# Nanobody substitutions against a large polyvalent protein-associated domain

The target is a large polyvalent protein-associated domain-containing protein from Bacillaceae.

Target sequence: MKFDILKADEKFRYQLLSRMKQDCYYYLGNGGRNPENLWASNEEKQLKTMKELWKSFPPTDTPEWLTWEDIVSLESRMIGNSSQQTTLDLNS

Starting nanobody, numbered sequentially along the chain: QVQLVESGGGSVQAGGSLRLSCAASGSTISSLTMAWFRQAPGKGREGVAVIGSSTDYGDAVKGRFTISQDNAKNTLYLQMNSLKPEDTAMYYCAADDTEFTGEGWLKVEAWEYWGQGTQVTVSS

In silico complex, binder last:
């Protein structure tokens, strides 16, 4: 990676995480699940980068508008995580 | 899927030493970020030490505890010296595929893999 976002200052990382969160909600809504609307252009890379950004904040500076549980929920919704039992109950 | 099993806990007098071990399977520890956490009765889980690209310690144990790895045995260690009654807790091994920077490792909820814990009891 030529640009290391994790070494950027905290303000940049905070703003990027906010933008990436907004991208995820657009992707799931009116964006029609088009990965080109994501900052990372790829669902797995998007969530991996968001997790790394989130982990880069100390407990006192972690953005209050995005919890770890929110990121895990976004991941499940965007990648179709097979850990949920309800996916096995699909009607034929 | 990474599995972690802690051992080496026990009872010891204040001022004594213990070494905890965490045997890993399902992945090589050299490709992981690993940590020790602890939980005292009535308290939340707190960070003790982390090892990955760099090493860090919780303030309460700095200078007394040393985190290390043996890649040949795929095992994480915590050397605990100058033990105090306040160190009494259940000690947990944790691991994650991703890098942590700064003090972000202190956020318990971000760690994907956990062991069952090993009890350390320090009597005065």
């Amino acid at each position: 990676m030529k640009f290391d976002i994790l070494k950027a200052d905290e303000k940049f990382r905070y703003q990027l995480l906010s933008r990436m969160k907004q991208d995820c909600y657009y992707y799931l809504g009116n964006g029609g699940r088009n990965p080109e609307n994501l900052w990372a252009s790829n669902e797995e890379k998007q969530l991996k980068t968001m997790k790394e950004l989130w982990k880069s904040f100390p407990p006192t500076d972690t953005p209050e508008w995005l919890t770890w549980e929110d990121i895990v929920s976004l991941e499940s919704r965007m990648i179709g995580n097979s850990s949920q039992q309800t996916t096995l109950d699909l009607n034929s | 899927q990474v599995q972690l099993v802690e051992s080496g806990g026990g009872s010891v007098q204040a001022g004594g030493s213990l070494r905890l071990s965490c045997a890993a399977s399902g992945s090589t520890i050299s490709s992981l970020t690993m940590a020790w956490f602890r939980q005292a009765p009535g308290k939340g889980r707190e960070g003790v030490a982390v090892i990955g690209s760099s090493t860090d310690y919780g303030d309460a144990v700095k200078g007394r505890f040393t985190i290390s790895q043996d890649n040949a045995k795929n095992t994480l260690y915590l050397q605990m010296n100058s033990l105090k009654p306040e160190d009494t807790a259940m000690y947990y091994c944790a691991a994650d595929d991703t890098e942590f920077t700064g003090e972000g490792w202190l956020k318990v909820e971000a760690w994907e893999y956990w062991g069952q814990g090993t009890q350390v009891t320090v009597s005065s």

All structures and outcomes here are computed predictions, and no affinity has been measured.

## CDR3 and the target's Lys55

What happens when the binder's aspartate 96 changes to leucine and leucine 106 to phenylalanine? Asp96 forms a salt bridge with the target's Lys55, and Leu106 rests against its Pro59.

Result: Predicted binding is weaker than for the starting design, which remains the best design so far. The mutant has no reliable pose. Losing the charge pair may matter, as may the bulkier ring.

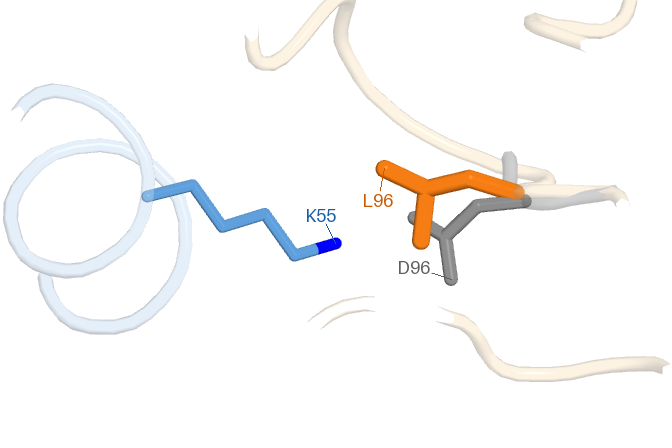
Aspartate 96 to leucine, overlaid on the earlier pose near target Lys55, with the old side chain gray, the new one orange and target residues blue. Dashes in these pictures mark polar contacts in a single prediction; some don't hold up in repeat predictions, and the text doesn't count them.

Does changing the binder's glutamate 112 to aspartate matter? Glu112 makes no consistent contact with the target.

Result: Expected affinity is about the same, and Glu112 stays. The shorter acid also finds no steady partner, which probably explains the indifference.

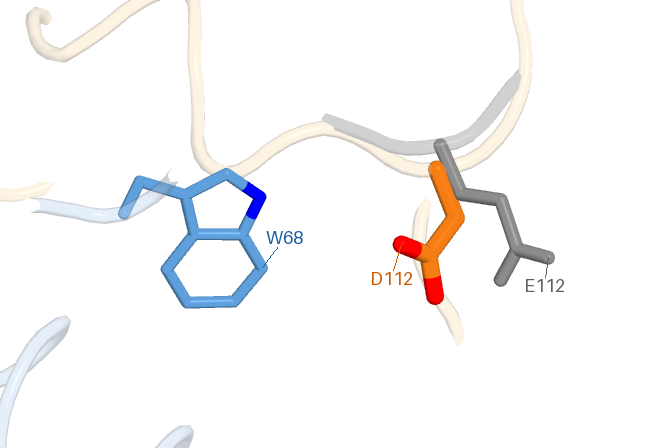
Glutamate 112 to aspartate, with target Trp68.

## The middle of CDR3

What about phenylalanine 100 to tyrosine together with glycine 104 to proline? The binder's Phe100 lies against the target's Lys55, while Gly104 only grazes Lys55, Phe57 and Pro58.

Result: Predicted binding is essentially unchanged, and neither substitution is kept. Pro104 settles against the target's Ser56, Phe57 and Pro58, and binder Thr98 now packs against Lys55. However, Tyr100 hardly reaches Lys55, and binder Glu103 leaves Pro58. The gains and losses may cancel.

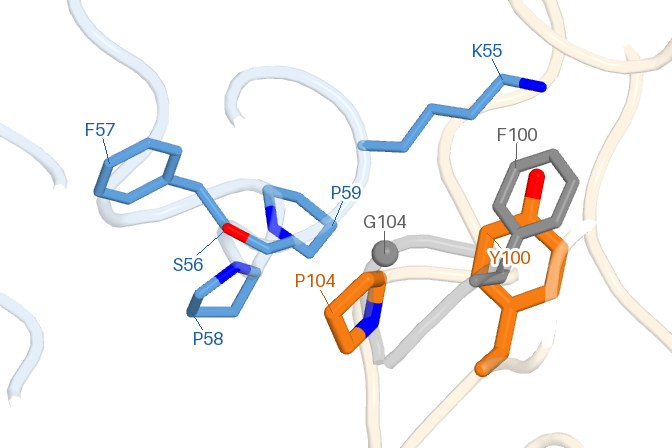
Glycine 104 to proline and phenylalanine 100 to tyrosine, with target Lys55 through Pro59.

How does the binder fare with phenylalanine 100 to leucine alone? This replaces the ring touching the target's Lys55 with a branched hydrocarbon.

Result: The substitution is expected to reduce affinity, and no dependable pose emerges. A flat ring may cover lysine's long carbon chain better than leucine can.

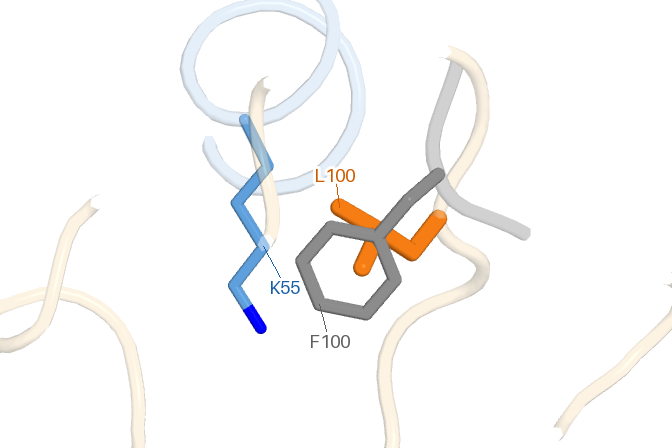
Phenylalanine 100 to leucine, with target Lys55.

What if glycine 104 to proline is paired with leucine 106 to alanine? The binder's Gly104 skims the target's Lys55, Phe57 and Pro58, and Leu106 contacts Pro59.

Result: The mutant's predicted binding is weaker, and its placement is uncertain. Pro104 was tolerated in another pairing, so suspicion falls on alanine, which offers Pro59 much less nonpolar surface.

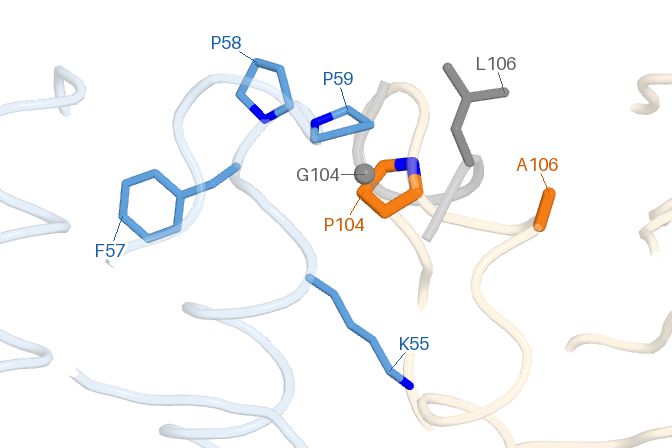
Glycine 104 to proline and leucine 106 to alanine, with target Lys55, Phe57, Pro58 and Pro59.

## Around the target's Trp54 and Ser56

What follows from tryptophan 105 to tyrosine plus alanine 110 to leucine? The binder's Trp105 brushes the target's Lys55, while Ala110 nestles against Trp54, Lys55 and Trp68.

Result: This pair is expected to reduce affinity, and the complex cannot be modelled with confidence. Leucine may crowd a space suited to a methyl group, though Trp105 could also be supporting the loop.

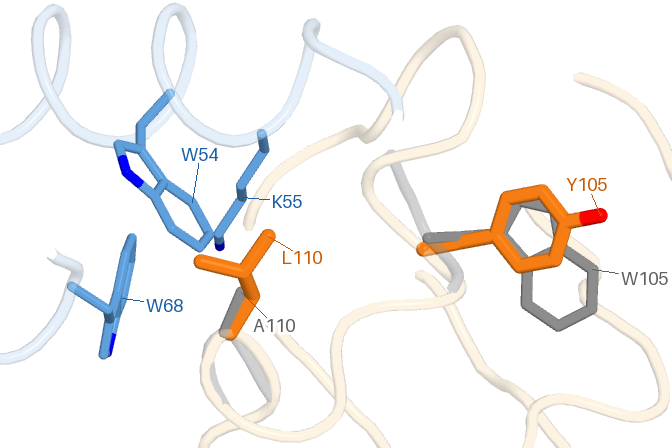
Alanine 110 to leucine and tryptophan 105 to tyrosine, overlaid on the earlier pose with target Trp54, Lys55 and Trp68.

What does threonine 101 to asparagine do? The binder's Thr101 has only slight contact with the target's Lys55 and Ser56.

Result: Predicted binding holds roughly steady, so Thr101 remains. Asn101 hydrogen-bonds to the backbone of target Leu6 and packs against Ser56. The new bond may merely repay the cost of taking an amide out of water.

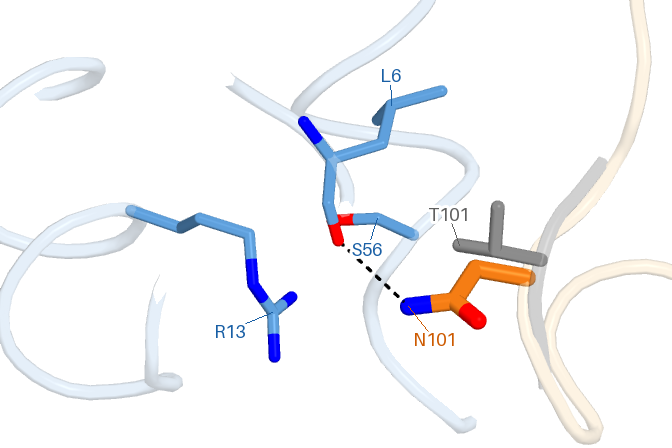
Threonine 101 to asparagine, with target Leu6, Arg13 and Ser56.

How do leucine 106 to histidine and lysine 107 to serine play out? The binder's Leu106 touches the target's Pro59. Lys107 hydrogen-bonds to Thr62 and the backbones of Trp54 and Phe57, and lies against Trp54 and Pro59.

Result: Predicted binding is weaker, with no trustworthy pose. Serine is probably too short to maintain lysine's network, and histidine is a more polar partner for proline. Either could contribute.

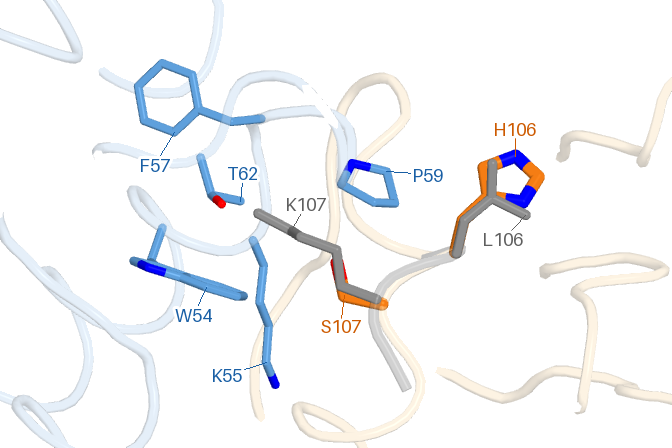
Lysine 107 to serine and leucine 106 to histidine, with target Trp54, Lys55, Phe57, Pro59 and Thr62.

## The helix carrying the target's Lys55

What comes of aspartate 96 to tyrosine with alanine 110 to leucine? The binder's Asp96 pairs with the charge of target Lys55, and Ala110 touches Trp54, Lys55 and Trp68.

Result: Affinity is expected to fall, and the mutant finds no convincing placement. It gives up the salt bridge and adds bulk beside the target's tryptophans, so the cause cannot be assigned to one position.

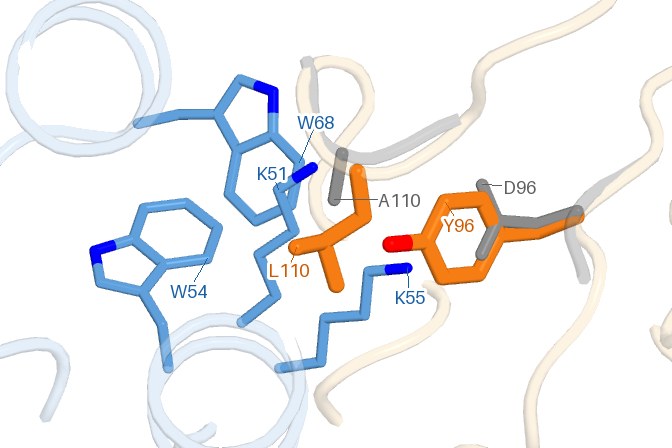
Alanine 110 to leucine and aspartate 96 to tyrosine, overlaid on the earlier pose with target Lys51, Trp54, Lys55 and Trp68.

What is the effect of threonine 98 to isoleucine with glutamate 99 to proline? The binder's Thr98 hydrogen-bonds to the target's Lys55, which Glu99 just grazes.

Result: Predicted binding is much stronger, and this mutant becomes the best design so far. Ile98 lies across the target's Lys51, Glu52 and Lys55, while Pro99 lightly touches the latter two. Binder Ala110 trades its packing against Lys55 for a backbone hydrogen bond, and Glu109 stops packing against target Trp68. Isoleucine probably covers the carbon stems of the charged residues, and proline may stiffen the loop, but this mutant cannot separate the two.

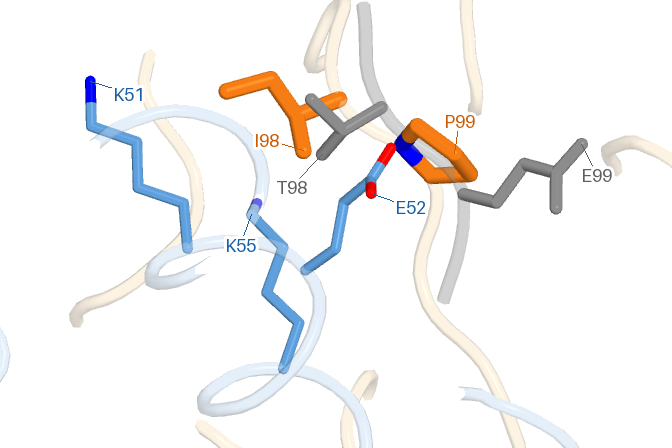
Threonine 98 to isoleucine and glutamate 99 to proline, with target Lys51, Glu52 and Lys55.

Starting from that design, what do isoleucine 98 to asparagine and threonine 101 to asparagine bring? The binder's Ile98 spans the target's Lys51, Glu52 and Lys55, and Thr101 skims Lys55 and Ser56.

Result: They are expected to reduce affinity sharply, and the pose becomes unreliable. Since Asn101 was neutral earlier, the lost nonpolar surface at position 98 is the likelier cause.

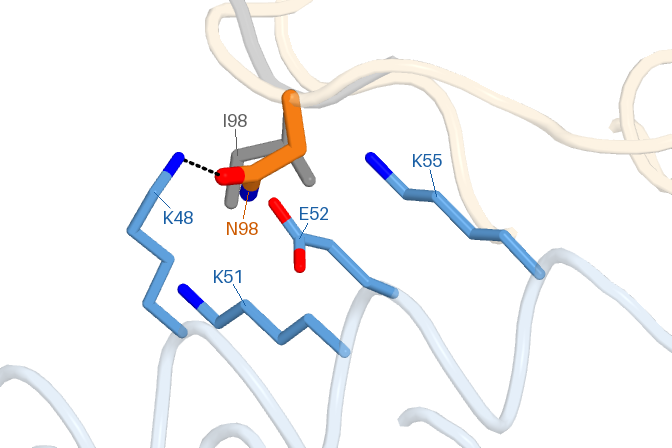
Isoleucine 98 to asparagine, with target Lys48, Lys51, Glu52 and Lys55.

## Binder positions 100 and 101

What about threonine 101 to serine? This removes a methyl group from a binder residue that scarcely contacts the target's Lys55 and Ser56.

Result: The substitution is expected to enhance affinity, and it joins Ile98 and Pro99 in the best design so far. Ser101 packs against Ser56. Binder Ile98 gains a backbone hydrogen bond to Lys55, and Ala110 packs against that lysine again. The smaller side chain may let the loop seat more closely.

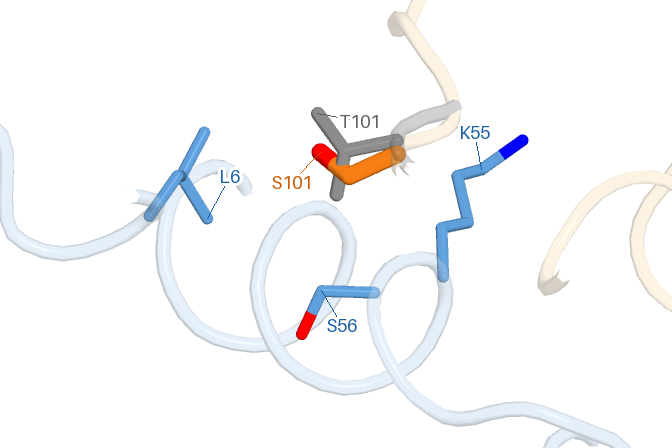
Threonine 101 to serine, with target Leu6, Lys55 and Ser56.

How does the updated binder respond to phenylalanine 100 to tyrosine plus serine 101 to aspartate? Phe100 rests against the target's Lys55, and Ser101 against Ser56.

Result: Predicted binding is far weaker, without a credible pose. Both substitutions add size and polarity, which could disturb the loop's fit, but their separate effects are unresolved here.

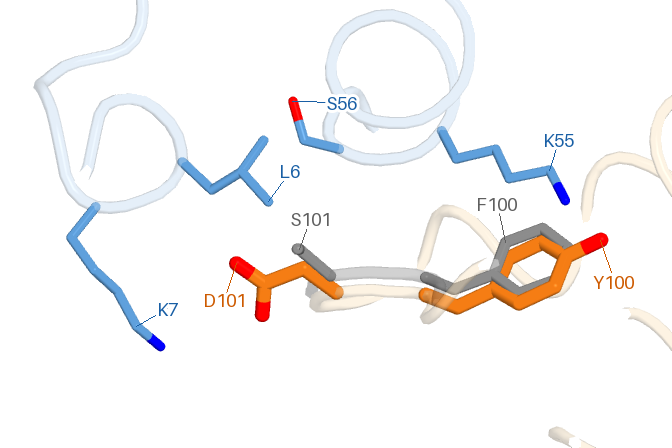
Serine 101 to aspartate and phenylalanine 100 to tyrosine, with target Leu6, Lys7, Lys55 and Ser56.

What if isoleucine 98 changes to glutamine and phenylalanine 100 to asparagine? Both binder residues flank the target's Lys55. Ile98 also bonds to it through the backbone and touches Lys51 and Glu52.

Result: A large drop in affinity is expected, and the docking is uncertain. Two amides probably cannot replace the nonpolar cover over Lys55.

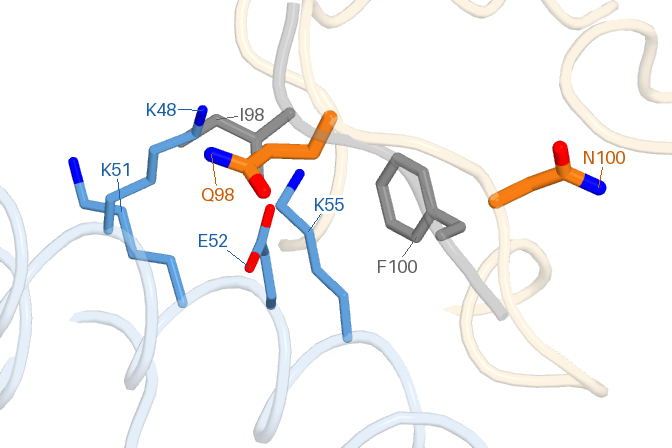
Isoleucine 98 to glutamine and phenylalanine 100 to asparagine, overlaid on the earlier pose with target Lys48, Lys51, Glu52 and Lys55.

What does phenylalanine 100 to asparagine do by itself? The binder's ring against target Lys55 is replaced, while Ile98 stays.

Result: Again, predicted binding is much weaker. Asn100 hardly meets Lys55, and binder Ser101 loses its packing against target Ser56. The ring seems both to supply contact and to position its neighbor.

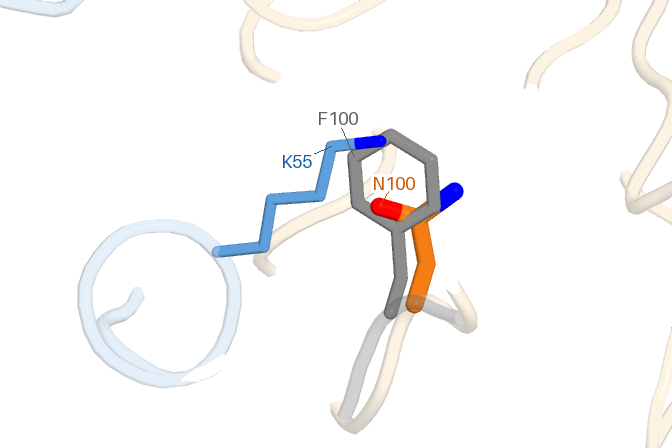
Phenylalanine 100 to asparagine, with target Lys55.

## The target's proline loop and adjoining helix

What happens with glycine 104 to glutamate and leucine 106 to phenylalanine? The binder's Gly104 brushes the target's Lys55, Phe57 and Pro58, and Leu106 sits against Pro59.

Result: The pair is expected to reduce affinity greatly, and no pose can be trusted. A charged side chain may fit poorly at 104, or the ring may be too bulky at 106.

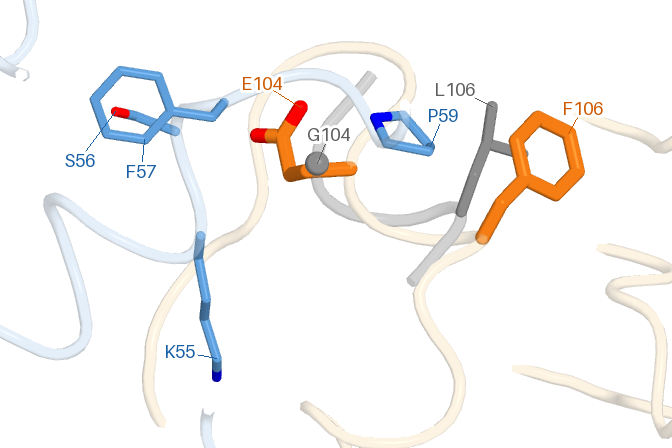
Glycine 104 to glutamate and leucine 106 to phenylalanine, with target Lys55, Ser56, Phe57 and Pro59.

How does phenylalanine 100 to tyrosine behave alone? It adds a hydroxyl to the binder ring lying against the target's Lys55.

Result: Predicted binding is far weaker. Tyr100 keeps the packing and adds a hydrogen bond to Lys55, but binder Ser101 comes away from target Ser56. The hydroxyl may shift the loop, although the contacts hardly explain so large a loss. Tyrosine was tolerated alongside Pro104 in the starting design, so its effect apparently depends on the surrounding loop.

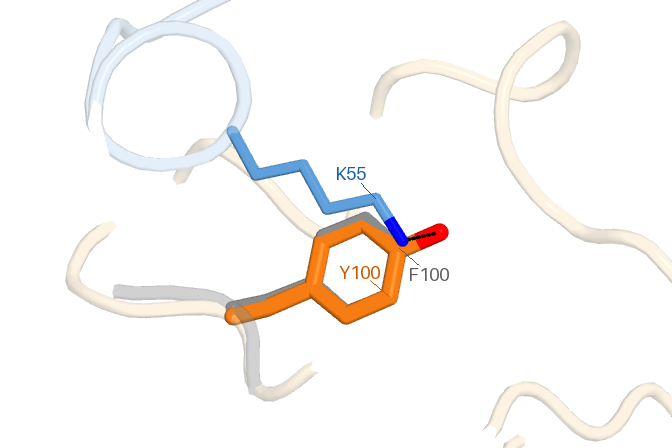
Phenylalanine 100 to tyrosine, with target Lys55.

What does returning isoleucine 98 to threonine reveal? The binder's Ile98 covers the target's Lys51, Glu52 and Lys55, and its backbone hydrogen-bonds to Lys55.

Result: This is expected to reduce affinity substantially. Thr98 hydrogen-bonds to Lys55 and binder Pro99 packs against Glu52, but isoleucine's broad contact disappears, as does binder Ala110's backbone bond to Lys55. With Pro99 and Ser101 unchanged, this isolates the value of Ile98, probably its nonpolar surface.

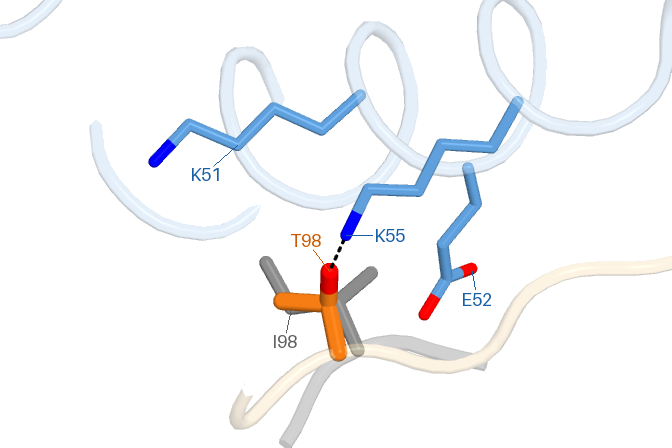
Isoleucine 98 to threonine, with target Lys51, Glu52 and Lys55.

## What this target wants from a binder

The best design overall carries threonine 98 to isoleucine, glutamate 99 to proline and threonine 101 to serine. Its predicted binding is much stronger than the starting design's, and its interface is modelled with moderate confidence.

Final sequence: QVQLVESGGGSVQAGGSLRLSCAASGSTISSLTMAWFRQAPGKGREGVAVIGSSTDYGDAVKGRFTISQDNAKNTLYLQMNSLKPEDTAMYYCAADDIPFSGEGWLKVEAWEYWGQGTQVTVSS

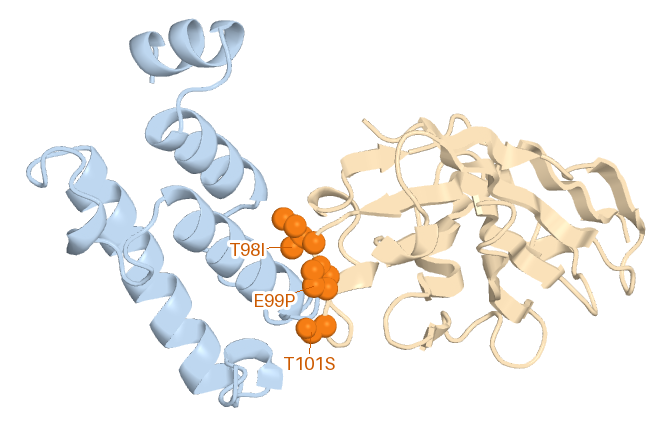
The whole final complex, with the target pale blue, the binder pale orange and side chains that differ from the start as orange spheres.

The predictions favor a CDR3 that surrounds the target's Lys55. The best-supported binder choices are nonpolar Ile98 across the target's Lys51, Glu52 and Lys55, the plain aromatic ring of Phe100 against Lys55, and small Ser101 beside Ser56. Pro99 accompanies them but is never tested alone.

The modelled interface also uses the binder's acidic Asp96 against target Lys55, Leu106 against Pro59, long Lys107 bonding to Trp54, Phe57 and Thr62, and compact Ala110 beside Trp54 and Trp68. These are changed only in pairs, so their individual importance is less certain. Binder Glu103 against Pro58 and Glu109 against the two tryptophans are untested.

The predictions argue against polar residues at binder position 98, replacing Phe100, removing the charges at 96 or 107, and enlarging Ala110. Here, covering the carbon portions of the target's charged side chains appears to count for more than adding a side-chain hydrogen bond.